Q: The target is a TPR repeat-containing protein from Burkholderia: MKLDPANRLALEATGIAAIRRNRPDAAVGIFEGMNRAYPDDAHVIANLAVAYRRTGRIDDAMQLYRRVKTLNPPLAQWLYDEELEGVATP

The starting nanobody is: QLQLVESGGGLVQPGGSLRLSCEASGFTISRSYMYWYRQAPGKQRELVAFIRSNGYTRYADSVKGRFTISRDNAKNTVYLQMNSLRPEDTAIYYCVTDRFVDGEIVLYWGKGTPVTVSS

A: Every structure and binding outcome here comes from a computed prediction of the interface, not a measurement.

Q: With each chain numbered sequentially, consider the binder swap Tyr35 to Asn in CDR1. Does it raise, lower or preserve binding?

A: It lowers predicted binding sharply. Tyr35 only grazes the target's Arg53 and Ile58, yet the variant has no reliable pose. Such light contacts don't explain so large a loss. The starting design stays the template, the best so far, on which each trial builds.

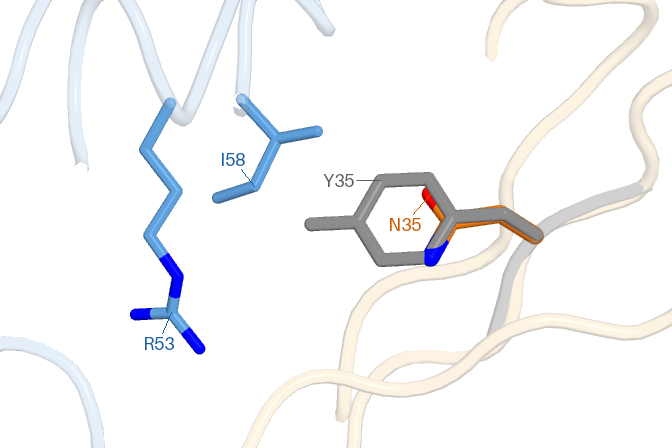
Tyr35 to Asn is overlaid on the template's pose, with the old side chain gray, the new one orange, and target Arg53 and Ile58 blue. Each close-up shows one of several predicted models, with close polar atoms joined by dashes; the description keeps to bonds found in a majority of the models.

Q: Is Arg52 to Leu with Asp98 to Trp likely to gain or lose affinity?

A: It is predicted to lose a great deal. In CDR2, Arg52 hydrogen-bonds to target Asn22 and lies against target Arg54, while Asp98 in CDR3 forms a salt bridge with target Arg53. The hydrophobic replacements yield no dependable pose, and either could be responsible.

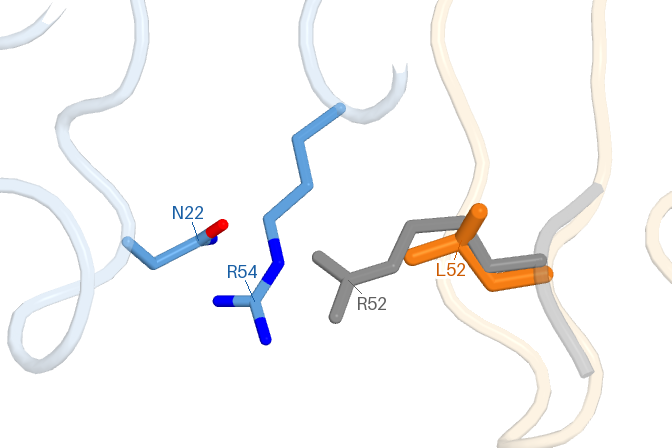
Arg52 to Leu is overlaid on the template's pose near target Asn22 and Arg54.

Q: Does Arg31 to Ile make this a weaker binder?

A: No, predicted binding is about the same. Arg31 in CDR1 has no steady partner, and although the pose shifts, isoleucine only brushes target Val87. The swap isn't kept.

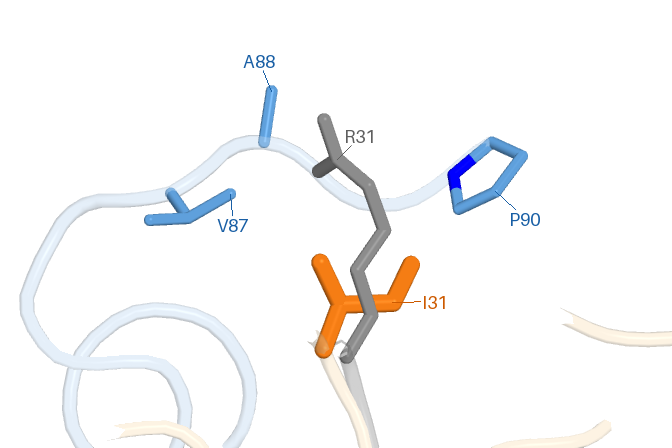
Arg31 to Ile is shown with target Val87, Ala88 and Pro90.

Q: Is binding impaired by Tyr33 to Phe with Phe100 to Lys?

A: Yes, severely, in the prediction. Tyr33 in CDR1 rests on target Arg53. Phe100 in CDR3 sits against target Gln77 and Tyr80, with a backbone hydrogen bond to the latter. The variant can't be placed with confidence, and this trial can't separate the lost hydroxyl from the lost ring.

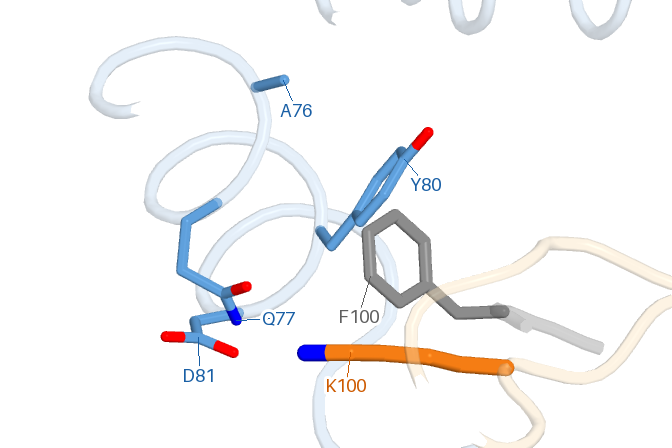
Phe100 to Lys is shown with target Ala76, Gln77, Tyr80 and Asp81.

Q: Would Tyr33 to Asp be a gain or a loss for binding?

A: A large predicted loss, with no reliable pose. Aspartate might seem a natural partner for target Arg53, but its charge apparently can't replace a ring lying against that side chain.

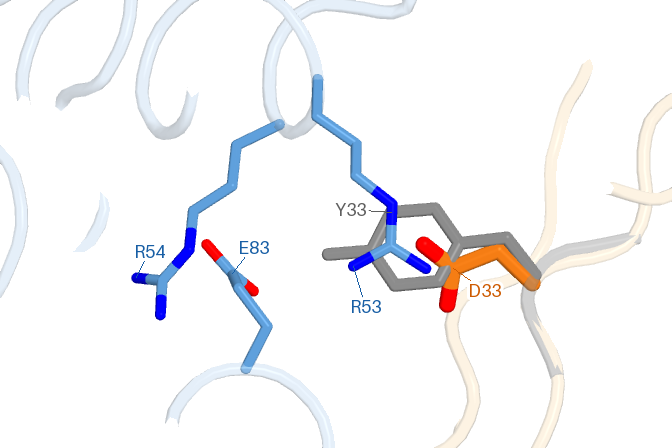
Tyr33 to Asp is overlaid on the template's pose near target Arg53, Arg54 and Glu83.

Q: Consider Ser30 to Tyr. Does it raise, lower or preserve binding?

A: It roughly preserves predicted binding. The pose shifts, but neither residue at this CDR1 position makes steady contact with the target. The template keeps serine.

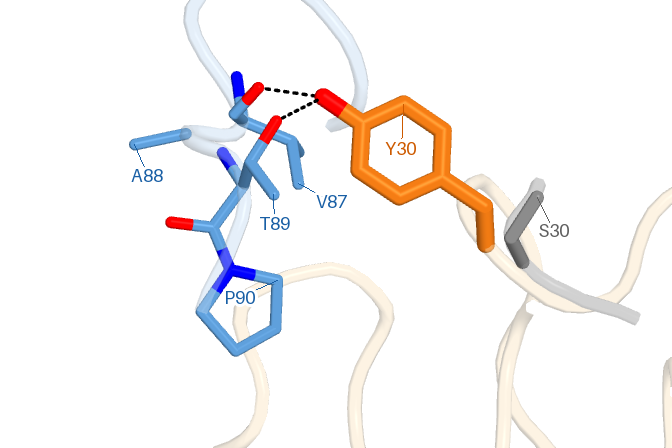
Ser30 to Tyr is shown with target Val87, Ala88, Thr89 and Pro90.

Q: Is the Tyr33 to Asn variant likely to gain or lose affinity?

A: It is expected to lose affinity, though less than with aspartate. The ring that meets target Arg53 is gone again, and the pose is uncertain. A neutral side chain seems less harmful here than an acid of similar size.

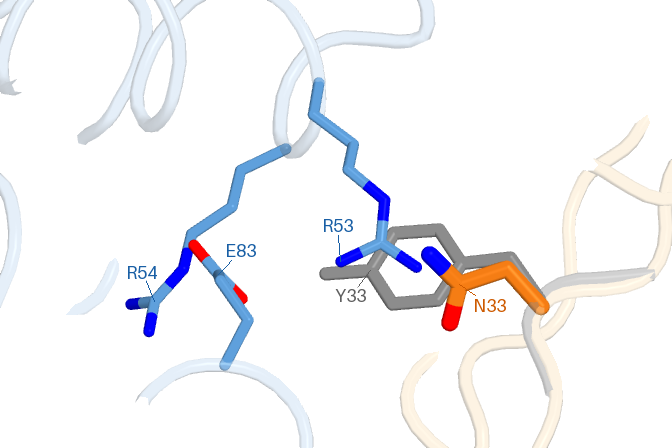
Tyr33 to Asn is overlaid on the template's pose near target Arg53, Arg54 and Glu83.

Q: Does Arg52 to Gln with Asp98 to Asn make a weaker binder?

A: Yes, far weaker as modelled, with no dependable pose. Both amides can still form hydrogen bonds, but Asn98 lacks the charge for a salt bridge with target Arg53. That is a plausible cause, although Gln52 may contribute.

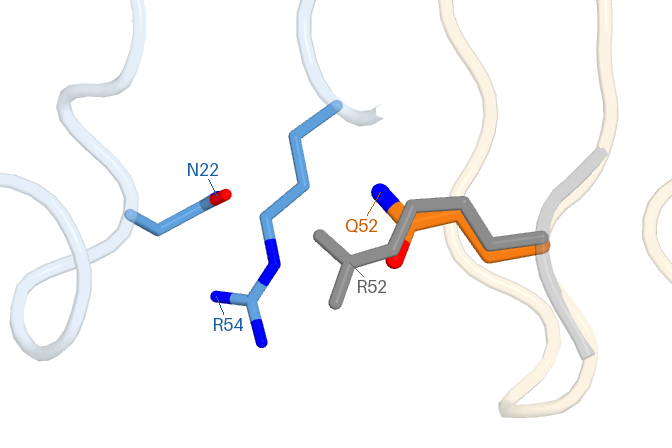
Arg52 to Gln is overlaid on the template's pose near target Asn22 and Arg54.

Q: Is binding impaired by Asp98 to Ser?

A: Yes, predicted binding is badly impaired. Neutral serine can't keep the salt bridge to target Arg53, and no convincing pose emerges. This trial isolates position 98 and suggests that the charge pair anchors the interface.

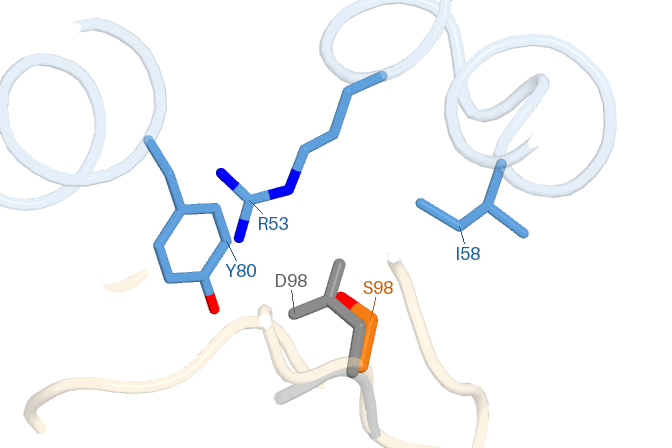
Asp98 to Ser is overlaid on the template's pose near target Arg53, Ile58 and Tyr80.

Q: Would Arg52 to Glu with Phe100 to Asn be a gain or a loss?

A: A large predicted loss, leaving the pose uncertain. Glutamate could in principle attract target Arg54, but the other swap removes the ring that meets target Gln77 and Tyr80. Their separate effects are unknown.

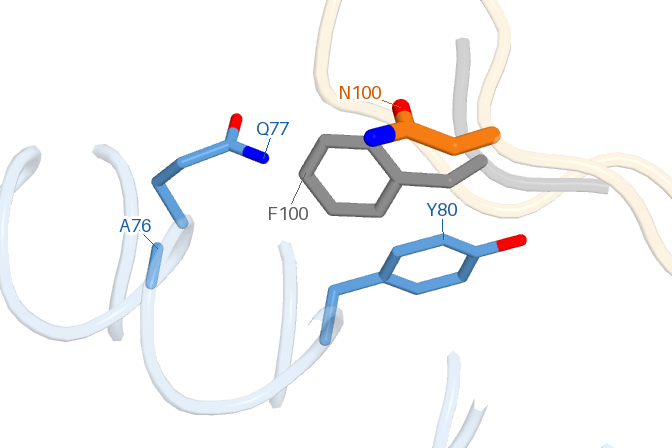
Phe100 to Asn is shown with target Ala76, Gln77 and Tyr80.

Q: Consider Glu104 to Tyr in CDR3. Does binding rise, fall or hold?

A: Computed binding falls steeply. Glu104 lies against target Arg66 and forms a salt bridge with target Lys69. Tyrosine gives no reliable pose, probably because this positive stretch of helix suits an acid better than a neutral ring.

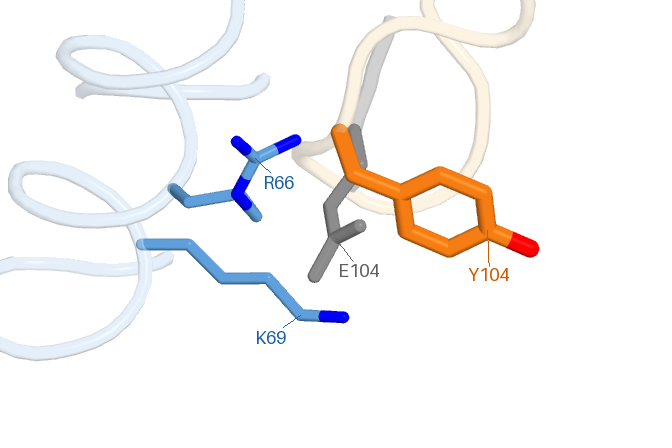
Glu104 to Tyr is overlaid on the template's pose near target Arg66 and Lys69.

Q: Is Arg58 to Leu with Asp98 to Glu likely to gain or lose affinity?

A: It is predicted to lose heavily, with no trustworthy pose. Arg58 in CDR2 forms a salt bridge with target Asp25, hydrogen-bonds to the backbone of target Arg54 and touches target Thr55. Leucine can't make those polar links, while Glu98 keeps its charge but reaches farther. Either change could matter.

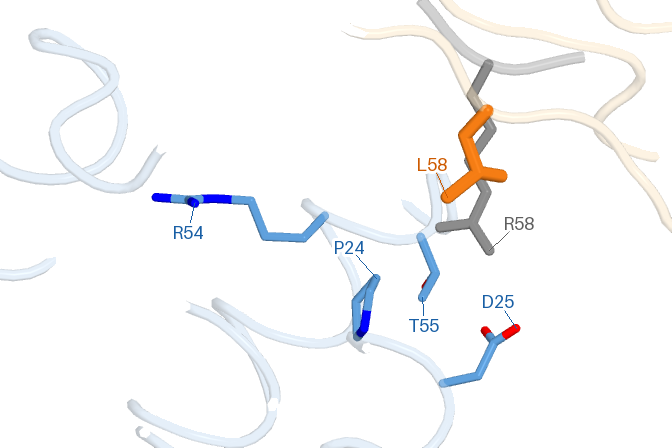
Arg58 to Leu is shown with target Pro24, Asp25, Arg54 and Thr55.

Q: Does Arg52 to Trp make a weaker binder?

A: Yes, much weaker by prediction, and its placement is uncertain. The swap removes a positive charge beside target Arg54, but the bulky ring probably fits poorly and may forfeit the hydrogen bond to target Asn22.

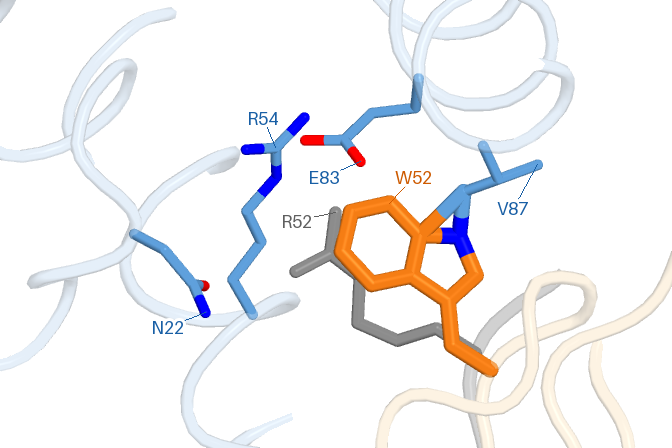
Arg52 to Trp is shown with target Asn22, Arg54, Glu83 and Val87.

Q: Is binding impaired by Ile105 to Leu in CDR3?

A: Not at all; predicted binding is enhanced. Isoleucine touches the target's Met62, Tyr65 and Tyr80. In a shifted pose, leucine keeps the first two and trades Tyr80 for target Arg53 and Ile58. Binder Tyr33 also gains contact with target Arg54, and binder Asp98 with target Ile58. Branching farther from the backbone seems to fit this helical surface better. Leu105 joins the template.

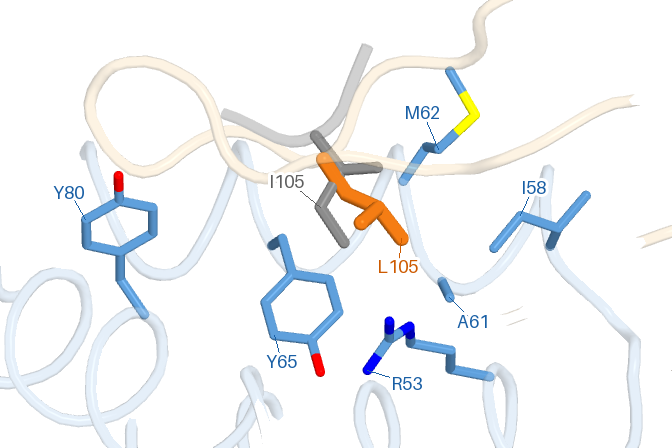
Ile105 to Leu is shown with target Arg53, Ile58, Ala61, Met62, Tyr65 and Tyr80.

Q: Would Arg58 to Tyr with Leu105 to Ile be a gain or a loss?

A: A large predicted loss. Tyr58 touches target Thr55 and Gly56 but lacks arginine's salt bridge to target Asp25, and Ile105 returns to its earlier contacts. Binder Phe50 comes off target Thr55 and Gly56, and binder Tyr33 off target Arg54. New contacts, from Tyr33 to target Glu83 and Phe100 to target Gln77, evidently don't compensate. Undoing Leu105 probably explains part of the drop, and the template keeps it.

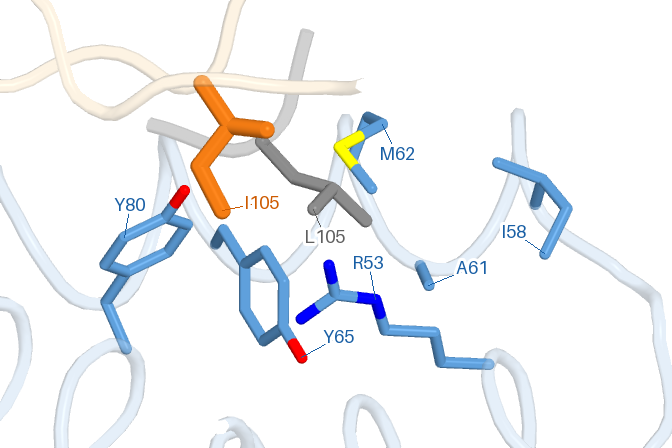
Leu105 to Ile is shown with target Arg53, Ile58, Ala61, Met62, Tyr65 and Tyr80.

Q: Consider Arg52 to Asn. Does it raise, lower or preserve binding?

A: It raises predicted binding. Asparagine keeps the hydrogen bond to target Asn22, removes the like charge beside target Arg54 and bonds to that residue's backbone. Since tryptophan also removes the charge, a short polar side chain is probably what matters.

Elsewhere in the binder, Arg31 gains a hydrogen bond to the backbone of target Glu85, Tyr33 gains one to target Arg54, and Tyr35 meets target Gly56. In exchange, Leu47 leaves target Gly56, Tyr56 leaves target Asn22, and Arg58 loses its salt bridge. Asn52 joins the template.

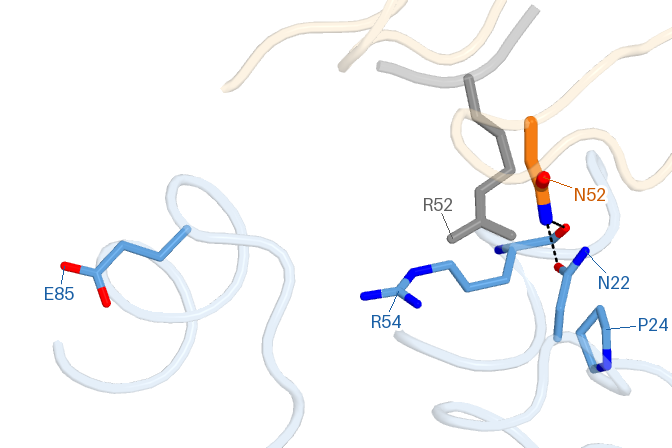
Arg52 to Asn is shown with target Asn22, Pro24, Arg54 and Glu85.

Q: Is the Tyr35 to Lys variant likely to gain or lose affinity?

A: It is expected to lose affinity. Tyr35 now rests on target Gly56 and Ile58, which lysine only skims. Hydrogen bonds from binder Arg31 to target Glu85 and binder Tyr56 to target Asp25 also disappear. A broad ring seems to cover this patch better than a flexible, charged chain, so Tyr35 stays.

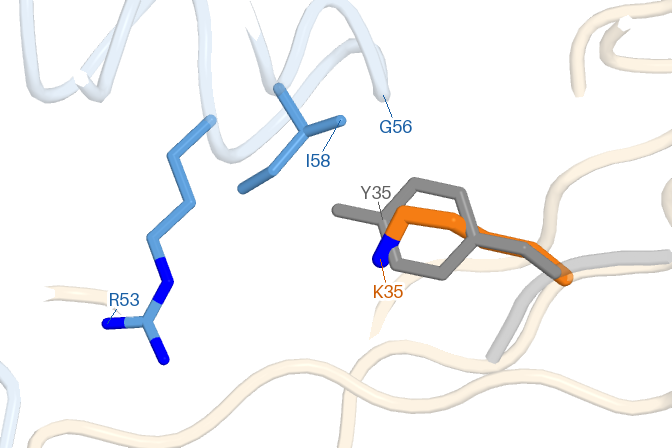
Tyr35 to Lys is shown with target Arg53, Gly56 and Ile58.

Q: Does Tyr33 to His with Asn54 to Gln make a weaker binder?

A: No, a stronger one, as predicted. His33 keeps a ring against target Arg53 but gives up tyrosine's contacts with target Arg54. In CDR2, Gln54 retains the packing and backbone hydrogen bond with target Asn22, and adds a hydrogen bond to target Arg54, perhaps through its longer reach. Binder Asp98 gains packing against target Arg53, while Leu105 loses target Tyr65. Neither swap can be credited alone, and both are kept.

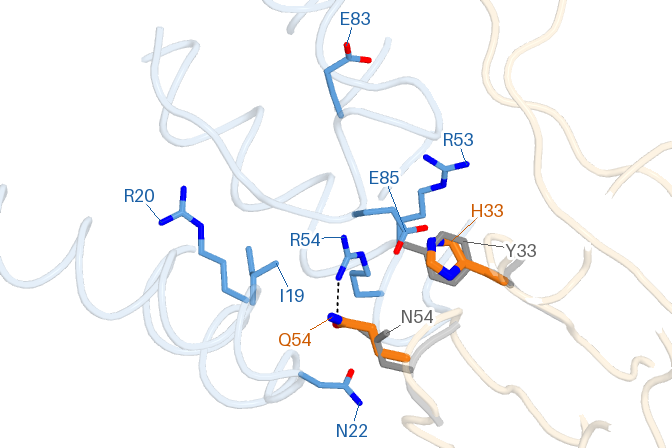
Asn54 to Gln and Tyr33 to His are shown with target residues including Asn22, Arg53 and Arg54.

Q: Which design ranks highest overall?

A: The one with His33, Asn52, Gln54 and Leu105. It has a confidently modelled interface and is predicted to bind far better than the start.

Its sequence is: QLQLVESGGGLVQPGGSLRLSCEASGFTISRSHMYWYRQAPGKQRELVAFINSQGYTRYADSVKGRFTISRDNAKNTVYLQMNSLRPEDTAIYYCVTDRFVDGELVLYWGKGTPVTVSS

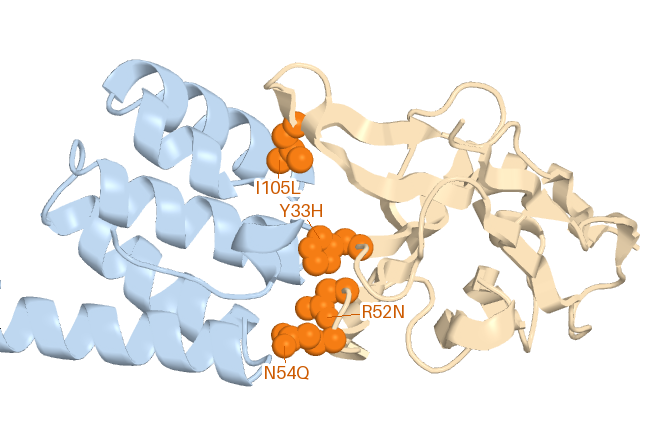
The whole final complex shows the target in pale blue and the binder in pale orange, with side chains that differ from the start as orange spheres.

Q: What does this target want from a binder?

A: The predictions favor acids at binder positions 98 and 104, facing target Arg53 and Lys69, and leucine at 105 against target Ile58, Ala61 and Met62. They favor a ring at 33 on target Arg53, tyrosine at 35 over target Gly56 and Ile58, and a short, neutral asparagine at 52 linking target Asn22 and Arg54. Binder Gln54 is favored together with His33. Binder Phe100, near target Tyr80, and Arg58, near target Thr55, look worth keeping, though that evidence comes only from paired swaps.

The predictions argue against neutralizing either acid, putting tryptophan at 52, or removing the rings at 33 and 35. The swaps at 30 and 31 make little predicted difference.